Student: The target is a bacterial DinB-like domain-containing protein: MDHRAIIKRIEQFGSTLVCVVSGLSDDEVRWKPPSGAWSILEIVCHLVDEEIRDFRLRLFQTLRDPAQPWPLNDPEAWAREGRYNERQLGDMVRAFVKEREESVRLLRALDKVDWNTAYIHPKVGPVRAGELLASWAAHDALHLRQIAKRLFELTGRDAPEYSLAYAGEWKA

The starting design is a 72-residue minibinder: MSAEDRPKVAALTPDAVRAFREMAKDPDSSPQGHLSFNQFYIEYVDAYQAANPEVNIEYPDVYRRARALDAQ

The predicted pose of the binder on its target:
Amino acid sequence: MDHRAIIKRIEQFGSTLVCVVSGLSDDEVRWKPPSGAWSILEIVCHLVDEEIRDFRLRLFQTLRDPAQPWPLNDPEAWAREGRYNERQLGDMVRAFVKEREESVRLLRALDKVDWNTAYIHPKVGPVRAGELLASWAAHDALHLRQIAKRLFELTGRDAPEYSLAYAGEWKA
Amino acid sequence: MSAEDRPKVAALTPDAVRAFREMAKDPDSSPQGHLSFNQFYIEYVDAYQAANPEVNIEYPDVYRRARALDAQ
Repeated sequence: MDHRAIIKRIEQFGSTLVCVVSGLSDDEVRWKPPSGAWSILEIVCHLVDEEIRDFRLRLFQTLRDPAQPWPLNDPEAWAREGRYNERQLGDMVRAFVKEREESVRLLRALDKVDWNTAYIHPKVGPVRAGELLASWAAHDALHLRQIAKRLFELTGRDAPEYSLAYAGEWKA
Repeated sequence: MSAEDRPKVAALTPDAVRAFREMAKDPDSSPQGHLSFNQFYIEYVDAYQAANPEVNIEYPDVYRRARALDAQ
């Protein structure tokens, strides 16, 4: 595994997120599609909680003591109980950047890691530290895709009399 | 007869895995913008176990089977 390249992608996503969401109005970042899917603001809040409570926690816990059970995750409950869509985008973007910088610092301080170190999940079997690191970078990309879809939909909302078909269809 | 000797139940079919892959292409398949294979698998098998309480599901064995079907 090329863990240095993956860590560099994780680091770069901090700047990517700032660039993609900066300059959006409160109305734009809080908008939710009719499906009830998350707003851009809710996605950013989720990225903060996933950093702290999932990827960073589980990766470093697995490396330190692979026999220790992982904390249970409930991202839907976190979003509801945390009132994600009532928060301030600026605060959440700053929180994400701060937490990602700490994560990258910790990842780069690792020396001679056995990426095959695994937690034995009771329902899925072994999950290796390498899979947690790779999934961490992949998770950023999946939420960037989700943000891109919200931006595509916002243009449709803001130009209701004009078709987007000249650009193409959003393909799921 | 121990729990290890109980029949294993194939909770996931190739059709169920294919349906998941089509659903997972949509970023809005869940509020989170994706449904990971592991989340789908756990929810599907938990629902199967709830509907079939007399069956003892060997979760890690069923997971390996589901991953093998996904690789096809």

What is the site like?

Tutor: One part is basic, with target R145, K149 and R150 near L142 and Q146. The binder loop following helix 1 lies there and reaches toward target W38, P75 and E76. Binder helices 2 and 3 meet target K123 and V124. All structures and changes in binding here are predictions, not measurements.

Student: With the starting design as the template, what do P31->K, Q32->L, Y59->F and P60->V do?

Tutor: Loop residues P31 and Q32 rest against target W38, and P31's backbone hydrogen-bonds to target Q146. In helix 3, Y59 meets target K123, which P60 only grazes. The design scores below the template. It has no reliable placement, so the cause is unclear, though losing two prolines may loosen the backbone.

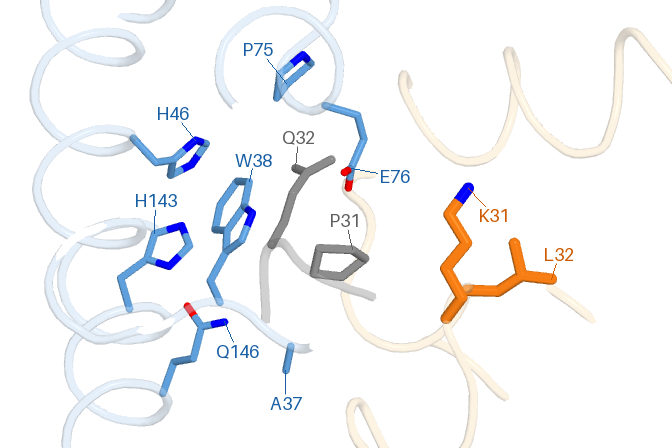
P31->K and Q32->L are overlaid on the template's pose near target W38, E76 and Q146, with old side chains gray, new ones orange and target residues blue. The close-ups each come from a single predicted structure, whose polar contacts are dashed; the text follows the consensus of the predictions, so the two can differ.

Student: What about A19->Q, D26->N, D28->E and Q32->S?

Tutor: A19 in helix 1 has no lasting contact. D26 and D28 form salt bridges with target K149, D28 also with R150, and Q32 touches target W38 and P75. The modelled interaction gets weaker, with no dependable pose. The basic patch may be sensitive to the charge and reach of the loop's acids.

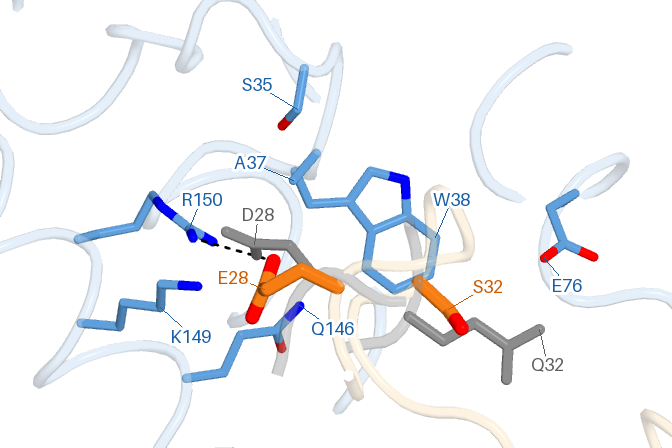
D28->E and Q32->S are shown with target W38, K149 and R150.

Student: And D26->F, Q32->E, N38->M and P60->E?

Tutor: D26 pairs with target K149, Q32 meets target W38, N38 in helix 2 lies against target V124, and P60 brushes target P122. This scores below the template. Its contacts are uncertain; phenylalanine cannot keep the salt bridge, but any of the mutations could contribute.

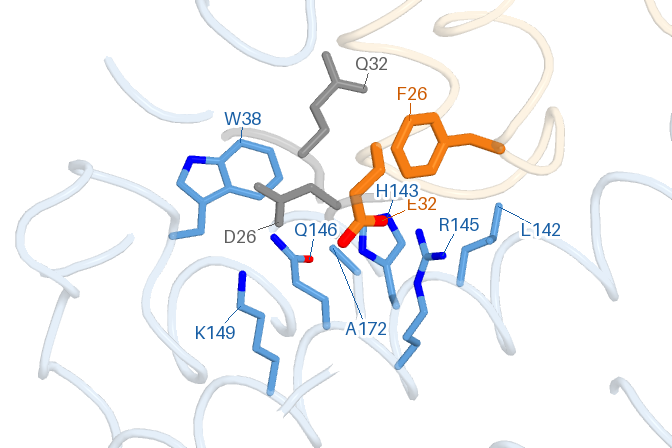
Q32->E and D26->F are overlaid on the template's pose near target W38, R145 and K149.

Student: What happens with P27->W and P60->I?

Tutor: P27 in the loop nestles among target R145, K149, W170 and A172, while P60 skims target P122 and K123. The pair weakens the modelled interaction. No trustworthy pose emerges, so contacts cannot explain why.

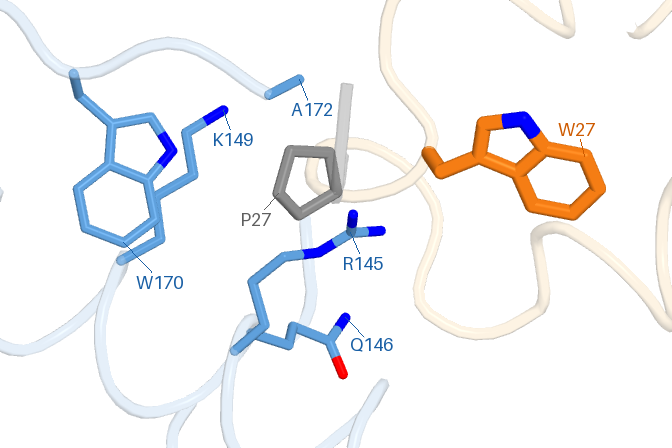
P27->W is shown with target R145, K149, W170 and A172.

Student: How do I42->E and D46->M fare in helix 2?

Tutor: Both original residues engage target K123, I42 through packing and D46 through a salt bridge. The design ends up scoring below the template, its position unresolved. Swapping the greasy and acidic positions may suit neither the lysine's hydrocarbon stem nor its charged tip.

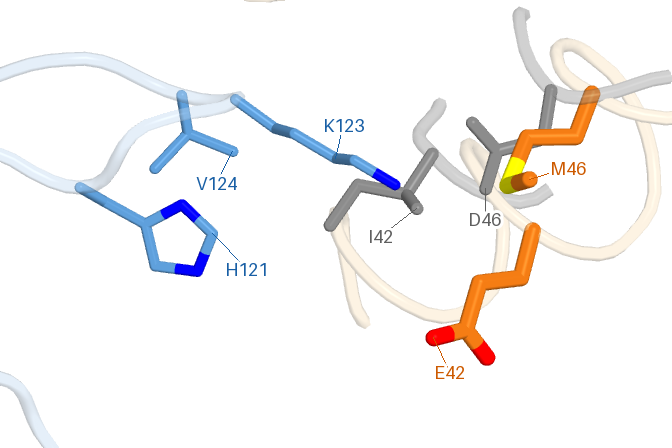
I42->E and D46->M are overlaid on the template's pose beside target H121, K123 and V124.

Student: What about G33->A with Y41->L?

Tutor: G33 in the loop lightly touches target R145 and Q146. Y41 in helix 2 leans on target V124 and hydrogen-bonds to the backbone of target K123. The modelled interaction weakens, leaving no clear pose. The loop may need glycine's small size or flexibility, though neither mutation is tested alone.

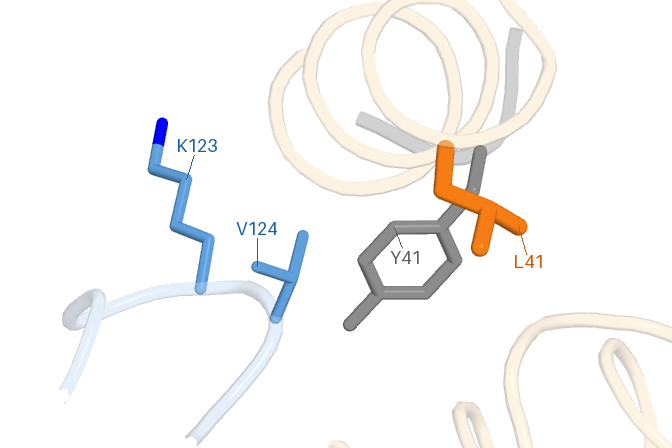
Y41->L is overlaid on the template's pose beside target K123 and V124.

Student: And D26->G, D28->N, Y41->I and Y59->Q?

Tutor: The two aspartates pair with target K149, and both tyrosines contact target K123. This design scores below the template. Its placement is unreliable, but removing two negative charges facing a basic patch is a plausible cost.

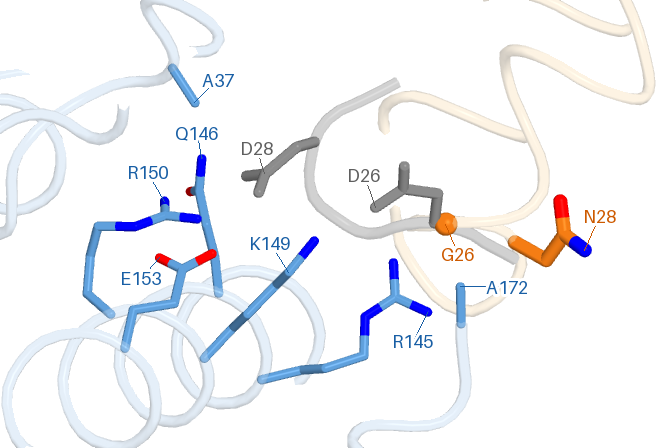
D28->N and D26->G are overlaid on the template's pose near target R145, K149 and R150.

Student: What comes of A24->M with Y41->V?

Tutor: A24 in helix 1 grazes target R145, and Y41 contacts target K123 and V124. The design scores about level with the template, which stays. M24 still only grazes R145, V41 has no steady contact, and binder H34 gains hydrogen bonds to target H139 and H143. Either the tyrosine is dispensable or those bonds offset its loss.

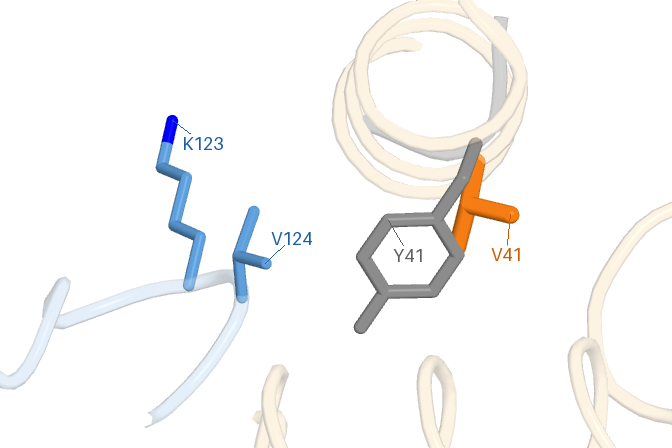
Y41->V is shown with target K123 and V124.

Student: How about I42->Y, Y59->A, P60->V and Y63->F?

Tutor: I42 and Y59 press against target K123, P60 brushes it, and Y63 in helix 3 meets target V124. The modelled interaction gets weaker, and no pose is convincing. Enlarging one side chain while shrinking another may spoil the fit around that lysine.

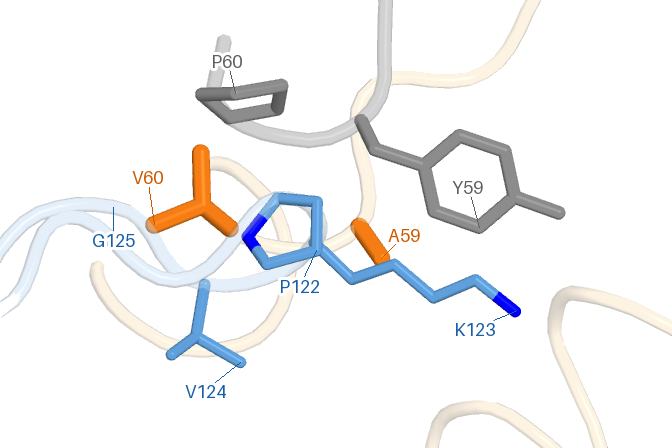
Y59->A and P60->V are overlaid on the template's pose near target P122, K123 and V124.

Student: What do K25->V, P31->Y, N38->Y and Y63->W do?

Tutor: K25 in helix 1 touches target A172, P31 sits against target W38 and E76, and N38 and Y63 meet target V124. Together the mutations score below the template. Larger aromatic side chains might crowd the interface, but there is no reliable pose to confirm that.

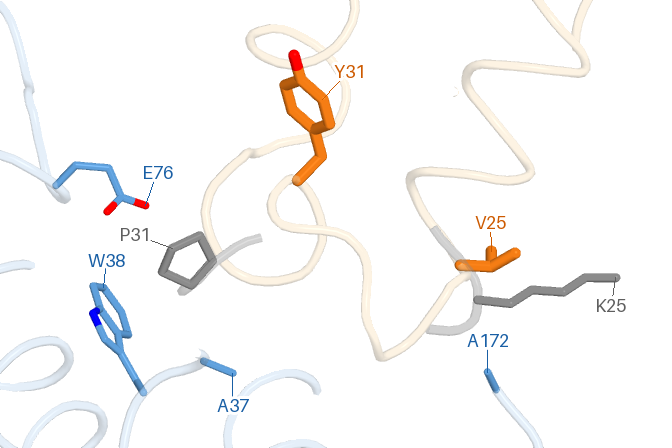
P31->Y and K25->V are overlaid on the template's pose near target W38, E76 and A172.

Student: And D28->A with Q32->M?

Tutor: D28 bridges to target K149 and R150, and Q32 lies on target W38 and P75. The modelled interaction is weaker and the placement uncertain. Losing the acid may matter, but every design mutating Q32 also scores lower, so the effects cannot be separated.

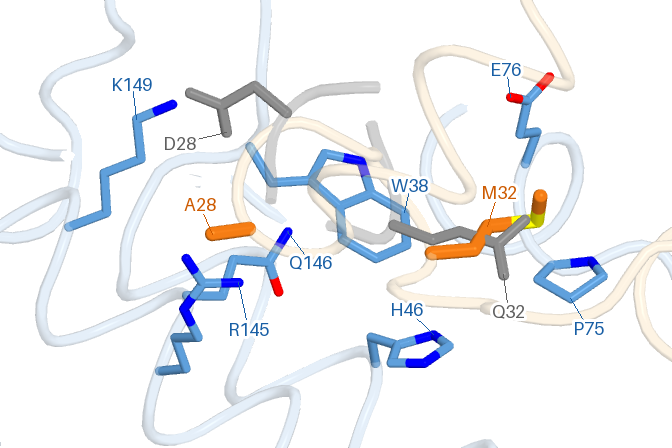
Q32->M and D28->A are shown with target W38, P75 and K149.

Student: What about P27->W, E43->R, P60->I and D70->Y?

Tutor: P27 sits among target R145, K149, W170 and A172, and P60 skims target P122 and K123. Neither E43 in helix 2 nor D70 in helix 3 has a steady contact. The design scores above the template and replaces it.

The binder shifts: W27 lies against target L142 and Q146, I60 meets target G125, and R43 forms a salt bridge with target E76, while Y70 has no lasting contact. Binder D28 trades its salt bridge to target K149 for one to R145, gains a hydrogen bond to target W170 and leaves target A37. Binder K25 loses target A172.

P27->W and P60->I score lower as a pair, so adding E43->R, D70->Y or both makes the difference. The new salt bridge makes R43 the likelier contributor.

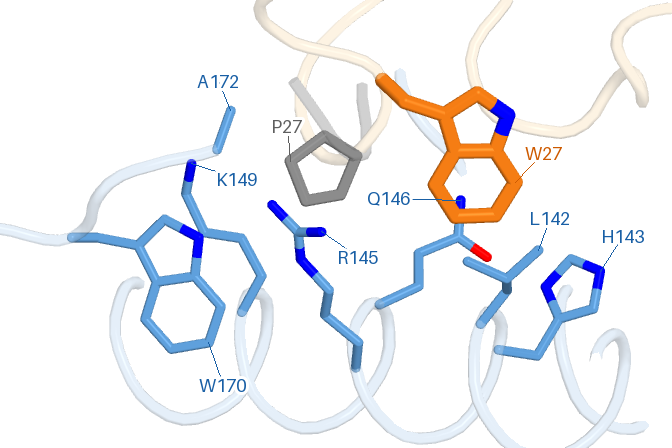
P27->W is shown with target L142, R145, Q146 and W170.

Student: On that template, what do T13->V and Y44->F do?

Tutor: Neither T13 in helix 1 nor Y44 in helix 2 steadily touches the target. The modelled interaction gets far stronger, and both mutations are carried forward. The new residues make no steady contact either. Binder I60 gains packing with target P122, while D28 loses its bond to target W170 and Y41 its packing with target K123. That hardly explains so large a gain. Both mutations remove a hydroxyl, which might improve packing within the binder.

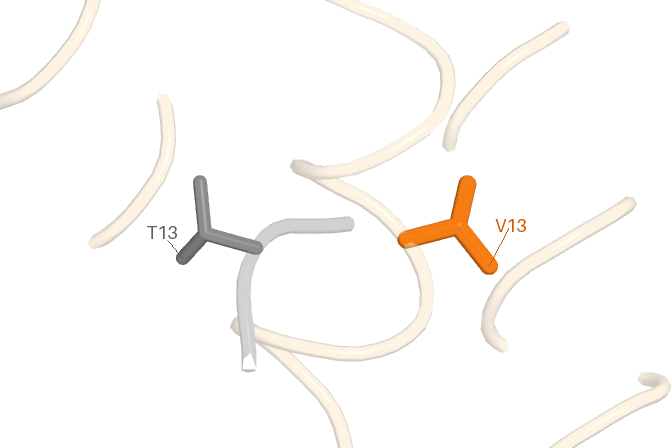
T13->V is shown with the old binder laid onto the new pose and no target residue close enough to draw.

Student: And V9->I, A16->F, M23->L and D61->E?

Tutor: The first three lie in helix 1 and D61 in helix 3, all without lasting target contacts. This design scores above the template and takes its place. The replacements also stay off the interface, but binder R43 adds a salt bridge to target D74. Altered helix packing may position it better, though no single mutation can be credited.

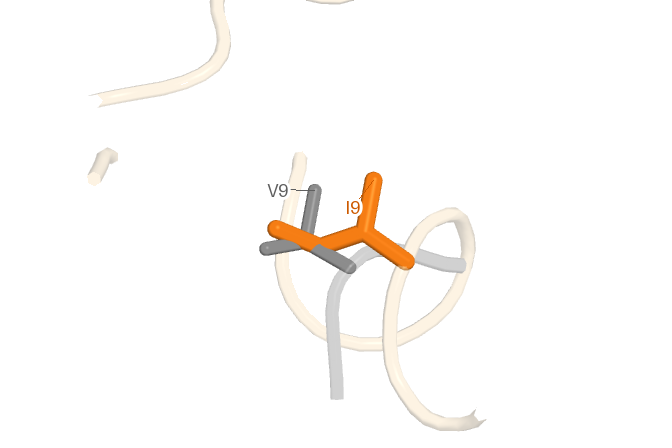
V9->I is shown with the old binder laid onto the new pose and no target residue nearby.

Student: What happens with S29->G and G33->V?

Tutor: In the loop, S29 hydrogen-bonds to target K149 and E153 and has a backbone hydrogen bond with target S35. G33 just brushes target H143 and Q146. The modelled interaction gets weaker, so the template stays. G29 keeps only the backbone bond, and V33 rests against target W38, P75 and E76. The added packing may not repay the lost hydrogen bonds, or valine may strain the loop.

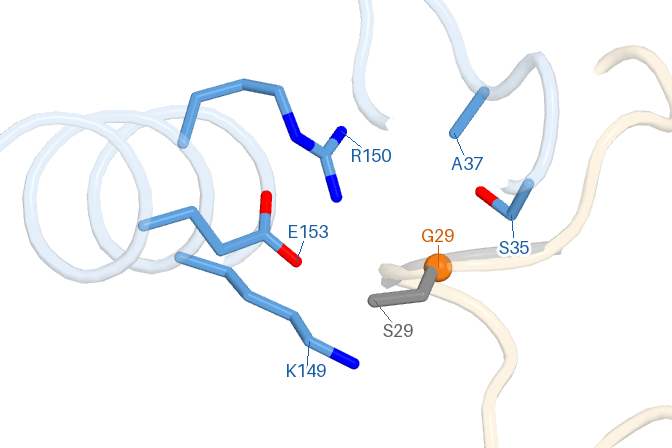
S29->G is shown with target S35, K149 and E153.

Student: Which design is best overall?

Tutor: The one carrying V9->I, T13->V, A16->F, M23->L, P27->W, E43->R, Y44->F, P60->I, D61->E and D70->Y. It scores far above the start, with a confidently predicted interface: MSAEDRPKIAALVPDFVRAFRELAKDWDSSPQGHLSFNQFYIRFVDAYQAANPEVNIEYIEVYRRARALYAQ

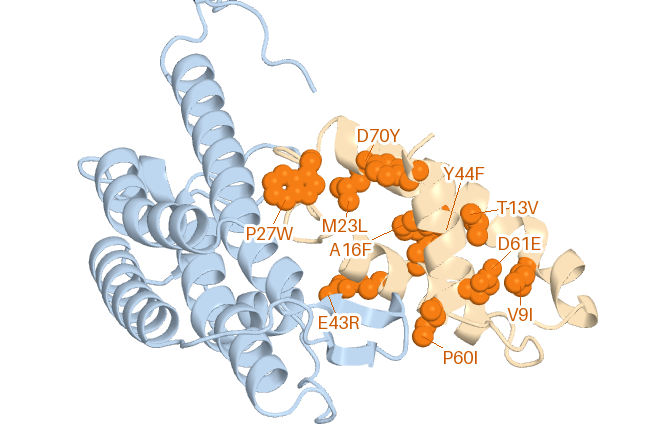
The final complex has the target in pale blue and the binder in pale orange, with side chains that differ from the start as orange spheres.

Student: What does this target want from a binder?

Tutor: The predictions favor an acidic, hydrogen-bonding loop at the basic patch: binder D26 pairs with target K149, D28 with target R145, and S29 bonds to target K149 and E153. Binder W27 covers target L142, H143 and Q146, though it is favored only in combination. Target D74 and E76 suit a positive side chain at binder position 43, with binder H34 meeting target W38 and E76.

Around target P122 to G125, the predictions favor hydrophobic and aromatic packing from binder I42, Y59, I60 and Y63, joined by N38 and the seemingly more replaceable Y41, plus D46 for target K123's charge. They also favor nonpolar residues away from the interface, notably binder V13 and F44 together. They disfavor designs that strip the loop's acids or serine, replace G33, or swap the chemistry at positions 42 and 46, although each warning rests on mutations made in groups.